The target is the glucose-specific EIICBA component of the PTS system from Peptostreptococcaceae, possibly just one domain of it.

Target sequence: MSFFKNLFKGNKEQEVKKEQIVPLTNGELVNISQVPDEVFSSKMMGDGFAMKTTDGMIVSPVEGTIVTVFPTKHAVTINSVDGREVLIHLGVDTVNLKGEGFEIFVEENQKVNVGDKLVKMDVEFIEKNAKSSMPIVVFTNLSEGESVKLVEGTAKAGELNKIEIVK

Its site combines a nonpolar patch of methionine, phenylalanine and valine with histidines and acidic side chains. An 87-residue minibinder faces it with its second and third helices and nearby loops.

Starting binder: NKIFEKIAEELDEYLEKIEKAKEVVSDKDLNSDISLSRLAEHVYVSKLIVLSGNDSVKKAIKLFEKLIKLTERVLKKAEEVLKKKNQ

Folding the sequences together gives this model.
């Protein structure tokens, strides 16, 4: 076994040092290029990921602190414990719903753990009245060379080892 | 940080122009790949990110460069539509 493999195995007990980013809902984890909005899909706001949600329950993909809850409740921002600025944008053209179809469970300056409830989306209502119900996660302060790596496909909210920032 | 505040003020100026254009130019007449409402949302989101204060000035400018260029292109198109309506 190589020297690097032995170091990795010996550090397995320190998984707390590993940056945790998890699926924010139950559904399908997809590349951000699948978002039907050029600004998100071309990564103008940063790299990230998206999901197709089955139940509309949105949980925190990171441990951190809520910075902003948008008045229209379709987006929140989080400053993670790892120093990531995280934008969670729920759907496309959802600002025009003016908060209808969204139930917020958090407030600004609230500390959140991975998997804590943030927002409940009424997926059927949003799909009928907006372009998309896809939850979108963007990392707005990635360092040069950093990108998001996914294990695409079916995922459960909070599931480990599906999302990683790599350099 | 005064540099981030200045960037946020510039984004506010773009947001104001977009909101004014929304009052007089419909999405159908604009014929753009992005609606004025969606563009306003992206500019507003970008302003809030800048005001969070966690990014370096270089990263903030680079992150939004393409968005600012897109915004200017769409606003120019909206001005052209408005000129045609006033003729």
């Amino acid at each position: 076994m190589s020297f690097f493999k032995n170091l990795f195995k010996g550090n397995k007990e320190q998984e707390v040092k590993k940056e945790q980013i998890v699926p924010l809902t139950n559904g399908e984890l997809v590349n951000i290029s699948q978002v039907p909005d050029e600004v998100f899909s071309s990564k103008m706001m940063g790299d990230g990921f998206a999901m197709k949600t089955t139940d509309g329950m949105i949980v925190s993909p990171v441990e951190g602190t809520i910075v902003t809850v948008f008045p229209t409740k379709h987006a929140v921002t989080i400053n993670s414990v790892d120093g990531r600025e995280v934008l969670i944008h729920l759907g496309v053209d959802t600002v025009n719903l003016k908060g209808e179809g969204f139930e917020i469970f958090v407030e600004e300056n609230q500390k959140v753990n991975v998997g804590d409830k943030l927002v409940k989306m009424d997926v059927e209502f949003i799909e009928k009245n907006a372009k998309s119900s896809m939850p979108i996660v963007v990392f707005t302060n990635l360092s040069e060379g950093e990108s998001v790596k996914l294990v695409e496909g079916t995922a459960k909210a909070g599931e480990l080892n599906k999302i990683e920032i790599v350099k | 940080n005064k540099i981030f505040e200045k960037i946020a003020e510039e984004l506010d100026e773009y947001l104001e122009k977009i909101e004014k254009a929304k009052e007089v130019v419909s999405d159908k007449d604009l014929n753009s790949d992005i609606s004025l409402s969606r563009l306003a949302e992206h500019v507003y989101v970008s302003k809030l990110i800048v005001l969070s204060g966690n990014d370096s000035v270089k990263k903030a400018i680079k992150l939004f460069e393409k968005l600012i260029k897109l915004t200017e292109r769409v606003l120019k198109k909206a001005e052209e539509v408005l000129k045609k309506k006033n003729q």

All structures and changes in binding here come from computation, not measurement.

## Candidate 1: L67A

Problem: Would you expect L67A to loosen this binder's hold on the target?

Solution: Yes, the predicted hold loosens greatly. Binder Leu67, in helix 3, rests against target Val39. Alanine probably cannot fill that space, and the variant has no reliable placement.

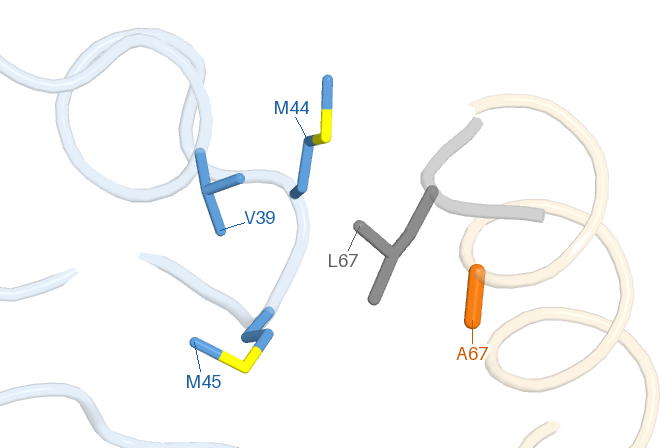
L67A, with the old side chain gray, the new one orange, and target Val39, Met44 and Met45 blue. The close-ups each come from a single predicted structure, whose polar contacts are dashed; the description keeps to bonds found in a majority of the models.

## Candidate 2: H42F

Problem: Can I order H42F without worrying about losing binding?

Solution: No, predicted binding drops sharply. Binder His42, in helix 2, hydrogen-bonds to target Asp37 and touches Val39 and Phe40. Phenylalanine keeps a ring but cannot make that bond, perhaps explaining why no convincing complex emerges.

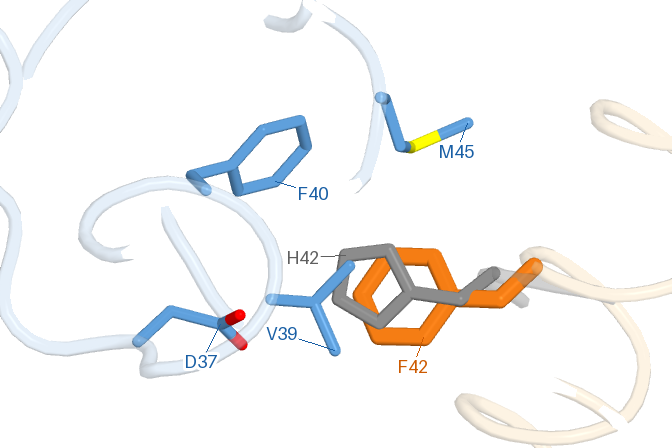
H42F beside target Asp37, Val39, Phe40 and Met45.

## Candidate 3: H42L

Problem: Is the H42L variant a stronger predicted binder than the running best?

Solution: No, it is computed to be much weaker, with an uncertain placement. Leucine also lacks histidine's bond to target Asp37, suggesting that nonpolar bulk alone is insufficient here.

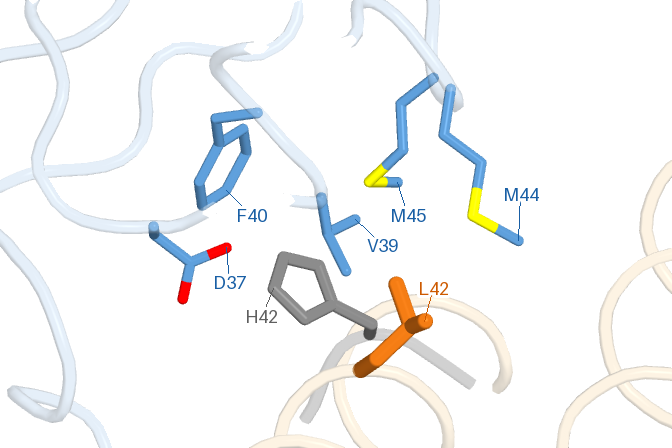
H42L near target Asp37, Val39 and Phe40.

## Candidate 4: K59W and L63W

Problem: Does the K59W/L63W variant show enhanced predicted affinity over the running best?

Solution: No, predicted affinity is greatly diminished. In binder helix 3, Leu63 meets target Met45 and Thr140, while Lys59 grazes the target's Asn141 loop. The variant has no dependable arrangement. Tryptophans may crowd the interface, but neither can be blamed individually.

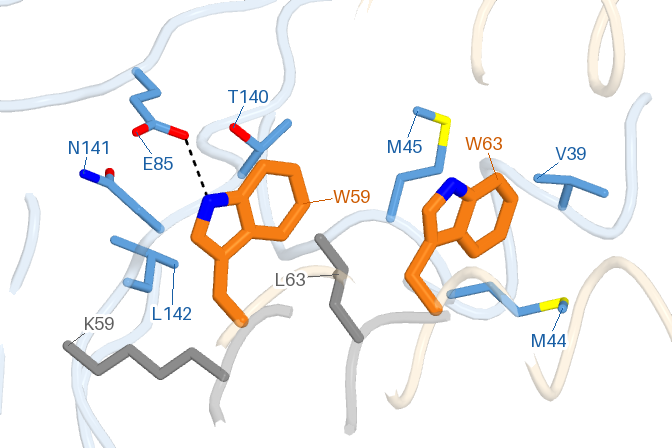
K59W and L63W near target Met44, Met45, Thr140 and Asn141.

## Candidate 5: R38K

Problem: Could R38K cost the binder some of its grip?

Solution: Yes, the modelled grip loosens severely. Binder Arg38, in helix 2, forms salt bridges with target Asp37 and Asp93 and touches Val92. Lysine preserves the charge, yet docking becomes uncertain, so arginine's broad, branched tip probably matters.

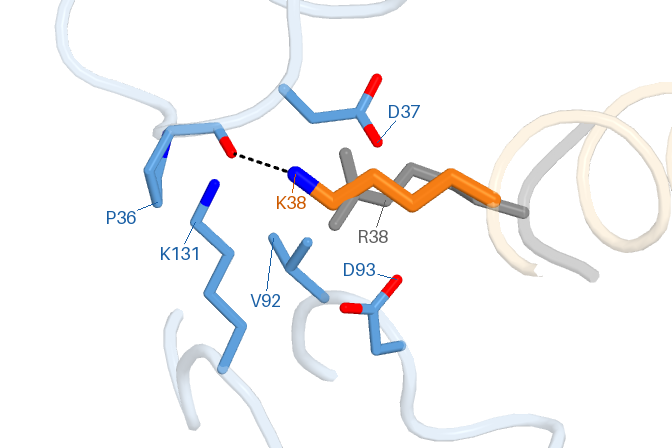
R38K among target Asp37, Val92, Asp93 and Lys131.

## Candidate 6: D55G and L67D

Problem: Does D55G with L67D weaken or strengthen the association?

Solution: It greatly weakens the predicted association. Binder loop residue Asp55 touches target Asn141 near the like-charged Glu85, and binder Leu67 covers target Val39. The variant cannot be placed reliably. Charge against a nonpolar surface, a floppier loop, or both could be responsible.

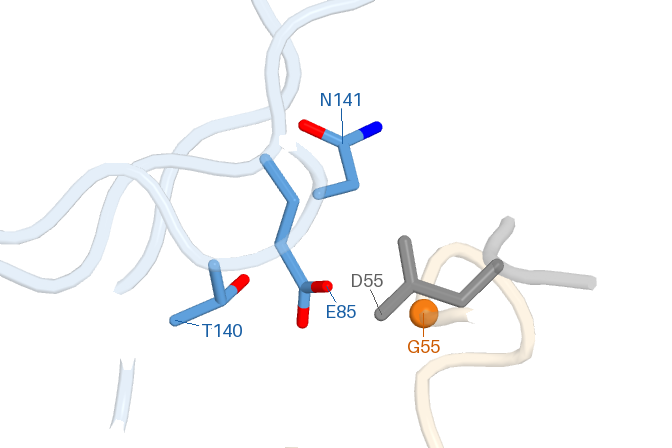
D55G beside target Glu85, Thr140 and Asn141.

## Candidate 7: R38D and L63N

Problem: Would you expect R38D with L63N to loosen the hold?

Solution: Yes, the computed hold loosens, leaving no trustworthy arrangement. Aspartate may repel arginine's former partners, target Asp37 and Asp93, while asparagine may suit target Met45 poorly. The contacts do not explain why this pair costs less than R38K.

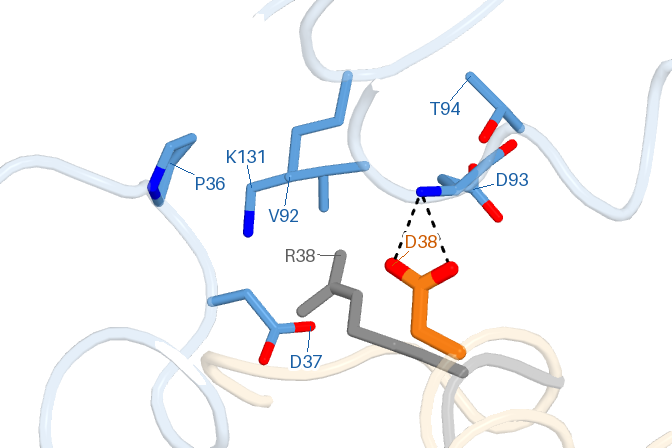
R38D near target Asp37, Asp93 and Lys131.

## Candidate 8: N54R

Problem: Can I order N54R without risking binding?

Solution: Yes, binding is predicted to improve. Binder loop residue Asn54 hydrogen-bonds through its backbone to target Glu85. Arginine instead forms a salt bridge with that glutamate and touches target Asn79, so complementary charge plausibly helps. N54R is carried forward.

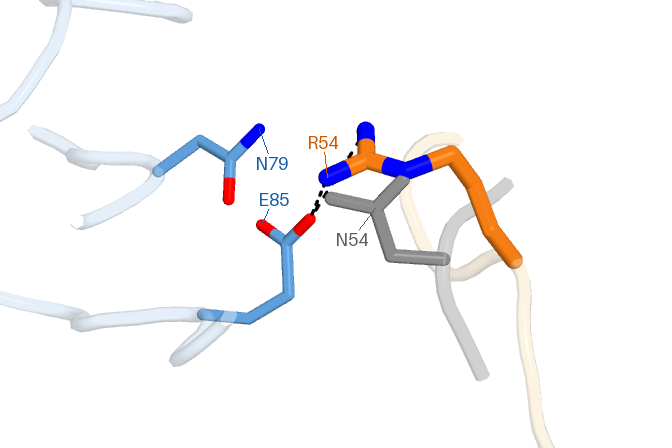
N54R beside target Asn79 and Glu85.

## Candidate 9: K66R

Problem: Is the K66R variant a stronger predicted binder than the running best?

Solution: Yes, it is modelled as much stronger. Binder Lys66, in helix 3, lies against target Met44. Arginine keeps that contact and adds hydrogen bonds to the side chain and backbone of target Ser42, probably anchoring the helix. K66R joins N54R in the running best.

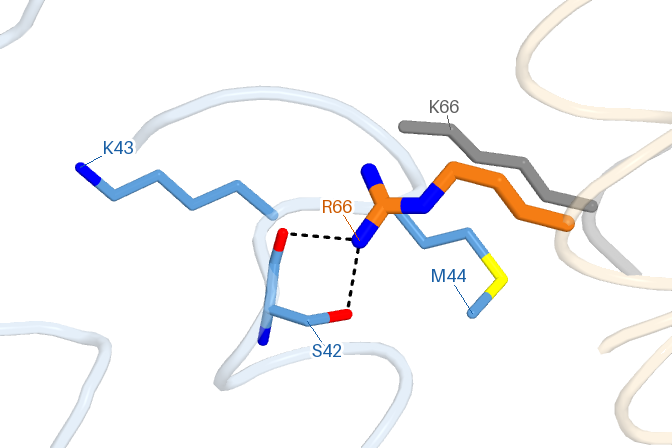
K66R alongside target Ser42, Lys43 and Met44.

## Candidate 10: R54N

Problem: Does the R54N variant show enhanced computed affinity?

Solution: No, computed affinity falls steeply. In the running best, binder Arg54 now hydrogen-bonds to the backbone of target Gly83 and touches Glu85 and Asn141. Asparagine offers only a backbone hydrogen bond to Glu85, so its shorter reach may be the cost.

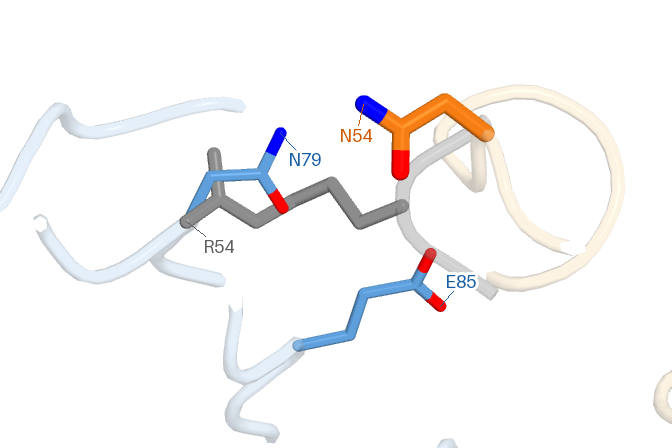
R54N near target Asn79 and Glu85, with the old binder superimposed on the new pose.

## Candidate 11: L63N

Problem: Could L63N cost the binder some grip?

Solution: Yes, the predicted grip loosens greatly. Binder Leu63 nestles against target Met44 and Met45, whereas asparagine only brushes Met44. Binder Arg66 also loses a hydrogen bond to target Ser42. These methionines appear to prefer a nonpolar partner.

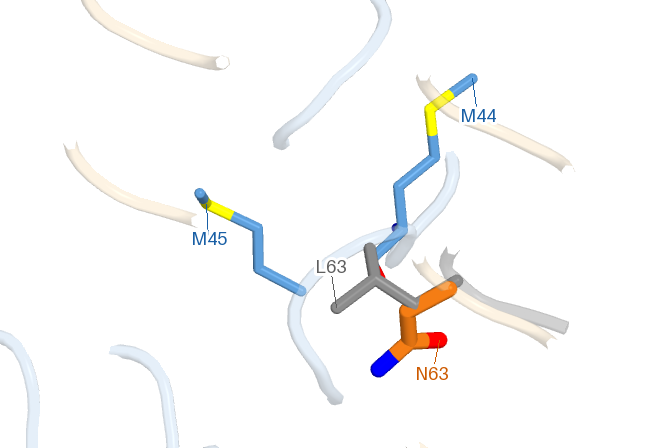
L63N facing target Met44 and Met45.

## Candidate 12: R54N and L63N

Problem: Does R54N with L63N weaken or strengthen the association?

Solution: It sharply weakens the modelled association, as each replacement does alone. Binder position 54 trades its hydrogen bond to target Gly83 for one to Glu85, while binder Asn63 scarcely reaches the methionines that leucine covers. Both changes probably contribute.

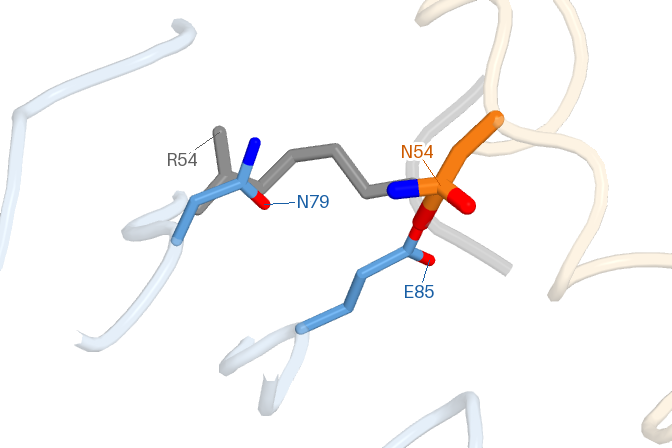
R54N beside target Asn79 and Glu85, with the old binder overlaid on the new pose.

## Candidate 13: K59I and L63N

Problem: Would you expect K59I with L63N to loosen the hold?

Solution: Yes, the predicted hold is far looser. Binder Ile59 touches target Asn141 but lacks lysine's hydrogen bond to the target's Leu142 backbone. Binder Asn63 keeps target Met45 and loses Met44. The added isoleucine evidently cannot offset L63N.

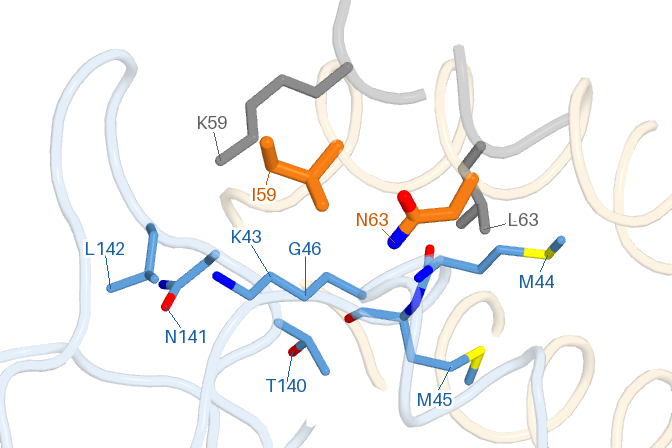
K59I and L63N near target Met44, Met45, Asn141 and Leu142.

## Candidate 14: V45I and R54N

Problem: Can I order V45I with R54N without losing binding?

Solution: Yes, binding is expected to improve. Binder Ile45, in helix 2, meets target Met45 and Phe70, as valine does. Binder Asn54 touches target Glu85 and Asn141 but loses the Gly83 bond. Since R54N alone fares badly, the gain points to isoleucine, whose extra carbon may fill the nonpolar patch better. Both replacements are carried forward.

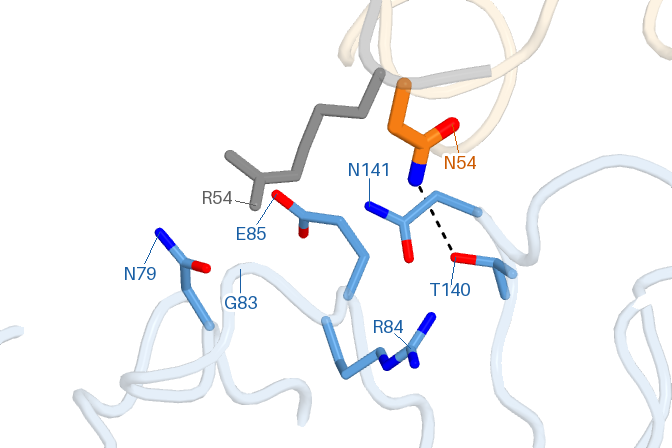
R54N among target Gly83, Glu85 and Asn141.

## Candidate 15: I34K and I45Q

Problem: Is the I34K/I45Q variant a stronger predicted binder than the running best?

Solution: No, it is predicted to be far weaker, with no credible docking. Binder loop residue Ile34 only skims target Asp37, while binder Ile45 meets target Met45 and Phe70. Polar glutamine may suit that patch poorly, though the lysine could also contribute.

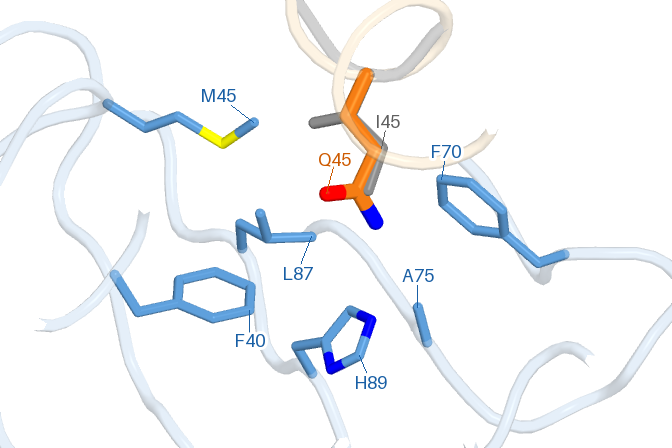
I45Q amid target Phe40, Met45, Phe70 and Leu87.

## Candidate 16: S37Q and I49A

Problem: Does the S37Q/I49A variant show enhanced modelled affinity?

Solution: No, modelled affinity is much diminished, and the placement is doubtful. In binder helix 2, Ser37 hydrogen-bonds to target Asn96, and Ile49 covers target Met45 and Thr140. Glutamine may be too long or alanine too small; this pair cannot separate the effects.

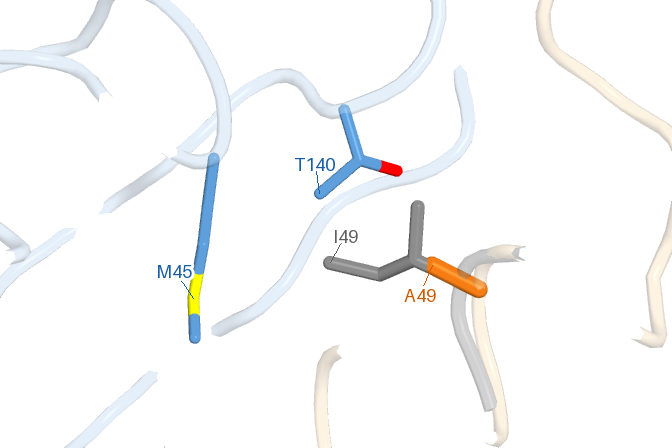
I49A near target Met45 and Thr140, with the variant overlaid on the earlier design's pose.

## Candidate 17: K59I

Problem: Could K59I alone cost the binder some grip?

Solution: Yes, the computed grip loosens. Binder Lys59 hydrogen-bonds to the backbone of target Leu142. Isoleucine instead leans on target Thr140 and Asn141, and bonds to target Asp93 and Asn96 vanish elsewhere. The new packing apparently cannot repay these losses.

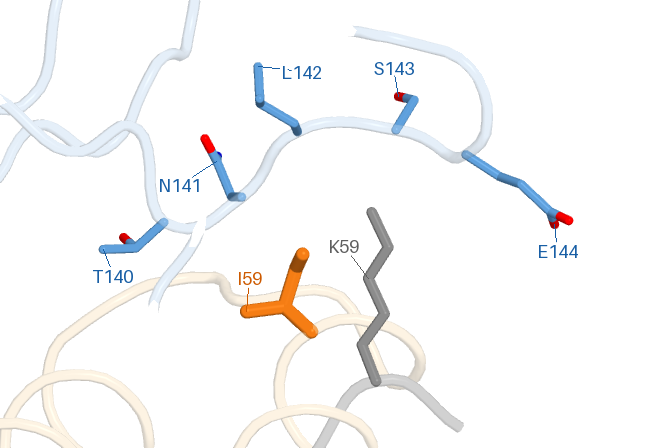
K59I beside target Thr140, Asn141 and Leu142.

## Candidate 18: D55E

Problem: Does D55E weaken or strengthen the association?

Solution: Neither, as the predicted association is about the same. Binder Asp55 hardly reaches target Thr140 and Asn141, whereas the longer glutamate rests on Asn141. Lost hydrogen bonds to target Asp93 and Asn96 may cancel any benefit. The running best keeps Asp55.

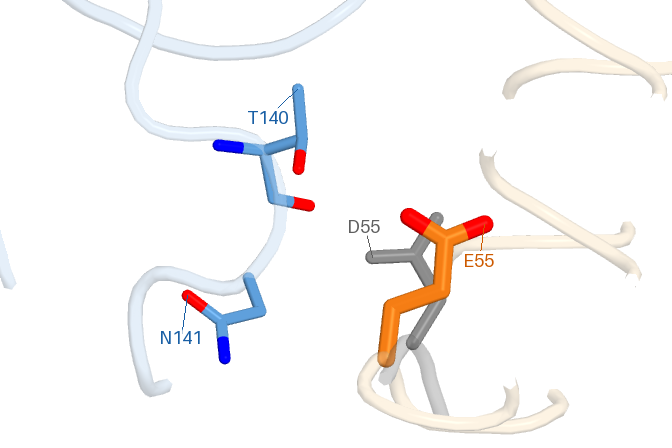
D55E near target Thr140 and Asn141.

## What the target wants

The best design overall is candidate 14, predicted to bind far better than the start. With position 54 back to asparagine, it differs only by V45I and K66R.

Final binder: NKIFEKIAEELDEYLEKIEKAKEVVSDKDLNSDISLSRLAEHVYISKLIVLSGNDSVKKAIKLFERLIKLTERVLKKAEEVLKKKNQ

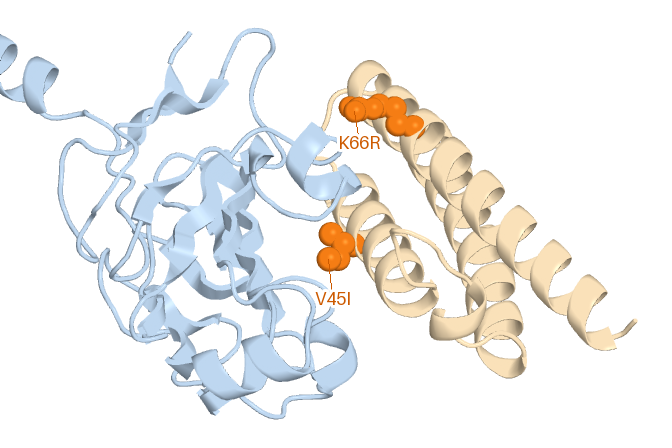
The final complex, with the target pale blue, the binder pale orange, and the V45I and K66R side chains as orange spheres.

The predictions favor medium-sized nonpolar side chains over target Met44, Met45 and Phe70: binder Ile45, Leu63, Leu67 and probably Ile49. Around these, they favor well-placed polar groups on the binder: Arg38 for target Asp37 and Asp93, His42 for target Asp37, Arg66 for target Ser42, and Lys59 for the target's Leu142 backbone. Binder Glu41 also bonds to target His74 and His89, though no replacement tests it. Arginine at binder position 54 helps alongside Val45, but asparagine serves with Ile45, and position 55 accepts either acid.

The predictions argue against shrinking binder Leu67, making Leu63 polar, or exchanging the hydrogen bonds of His42 and Lys59 for nonpolar bulk. They also discourage treating lysine and arginine as interchangeable, since arginine is strongly preferred at both 38 and 66.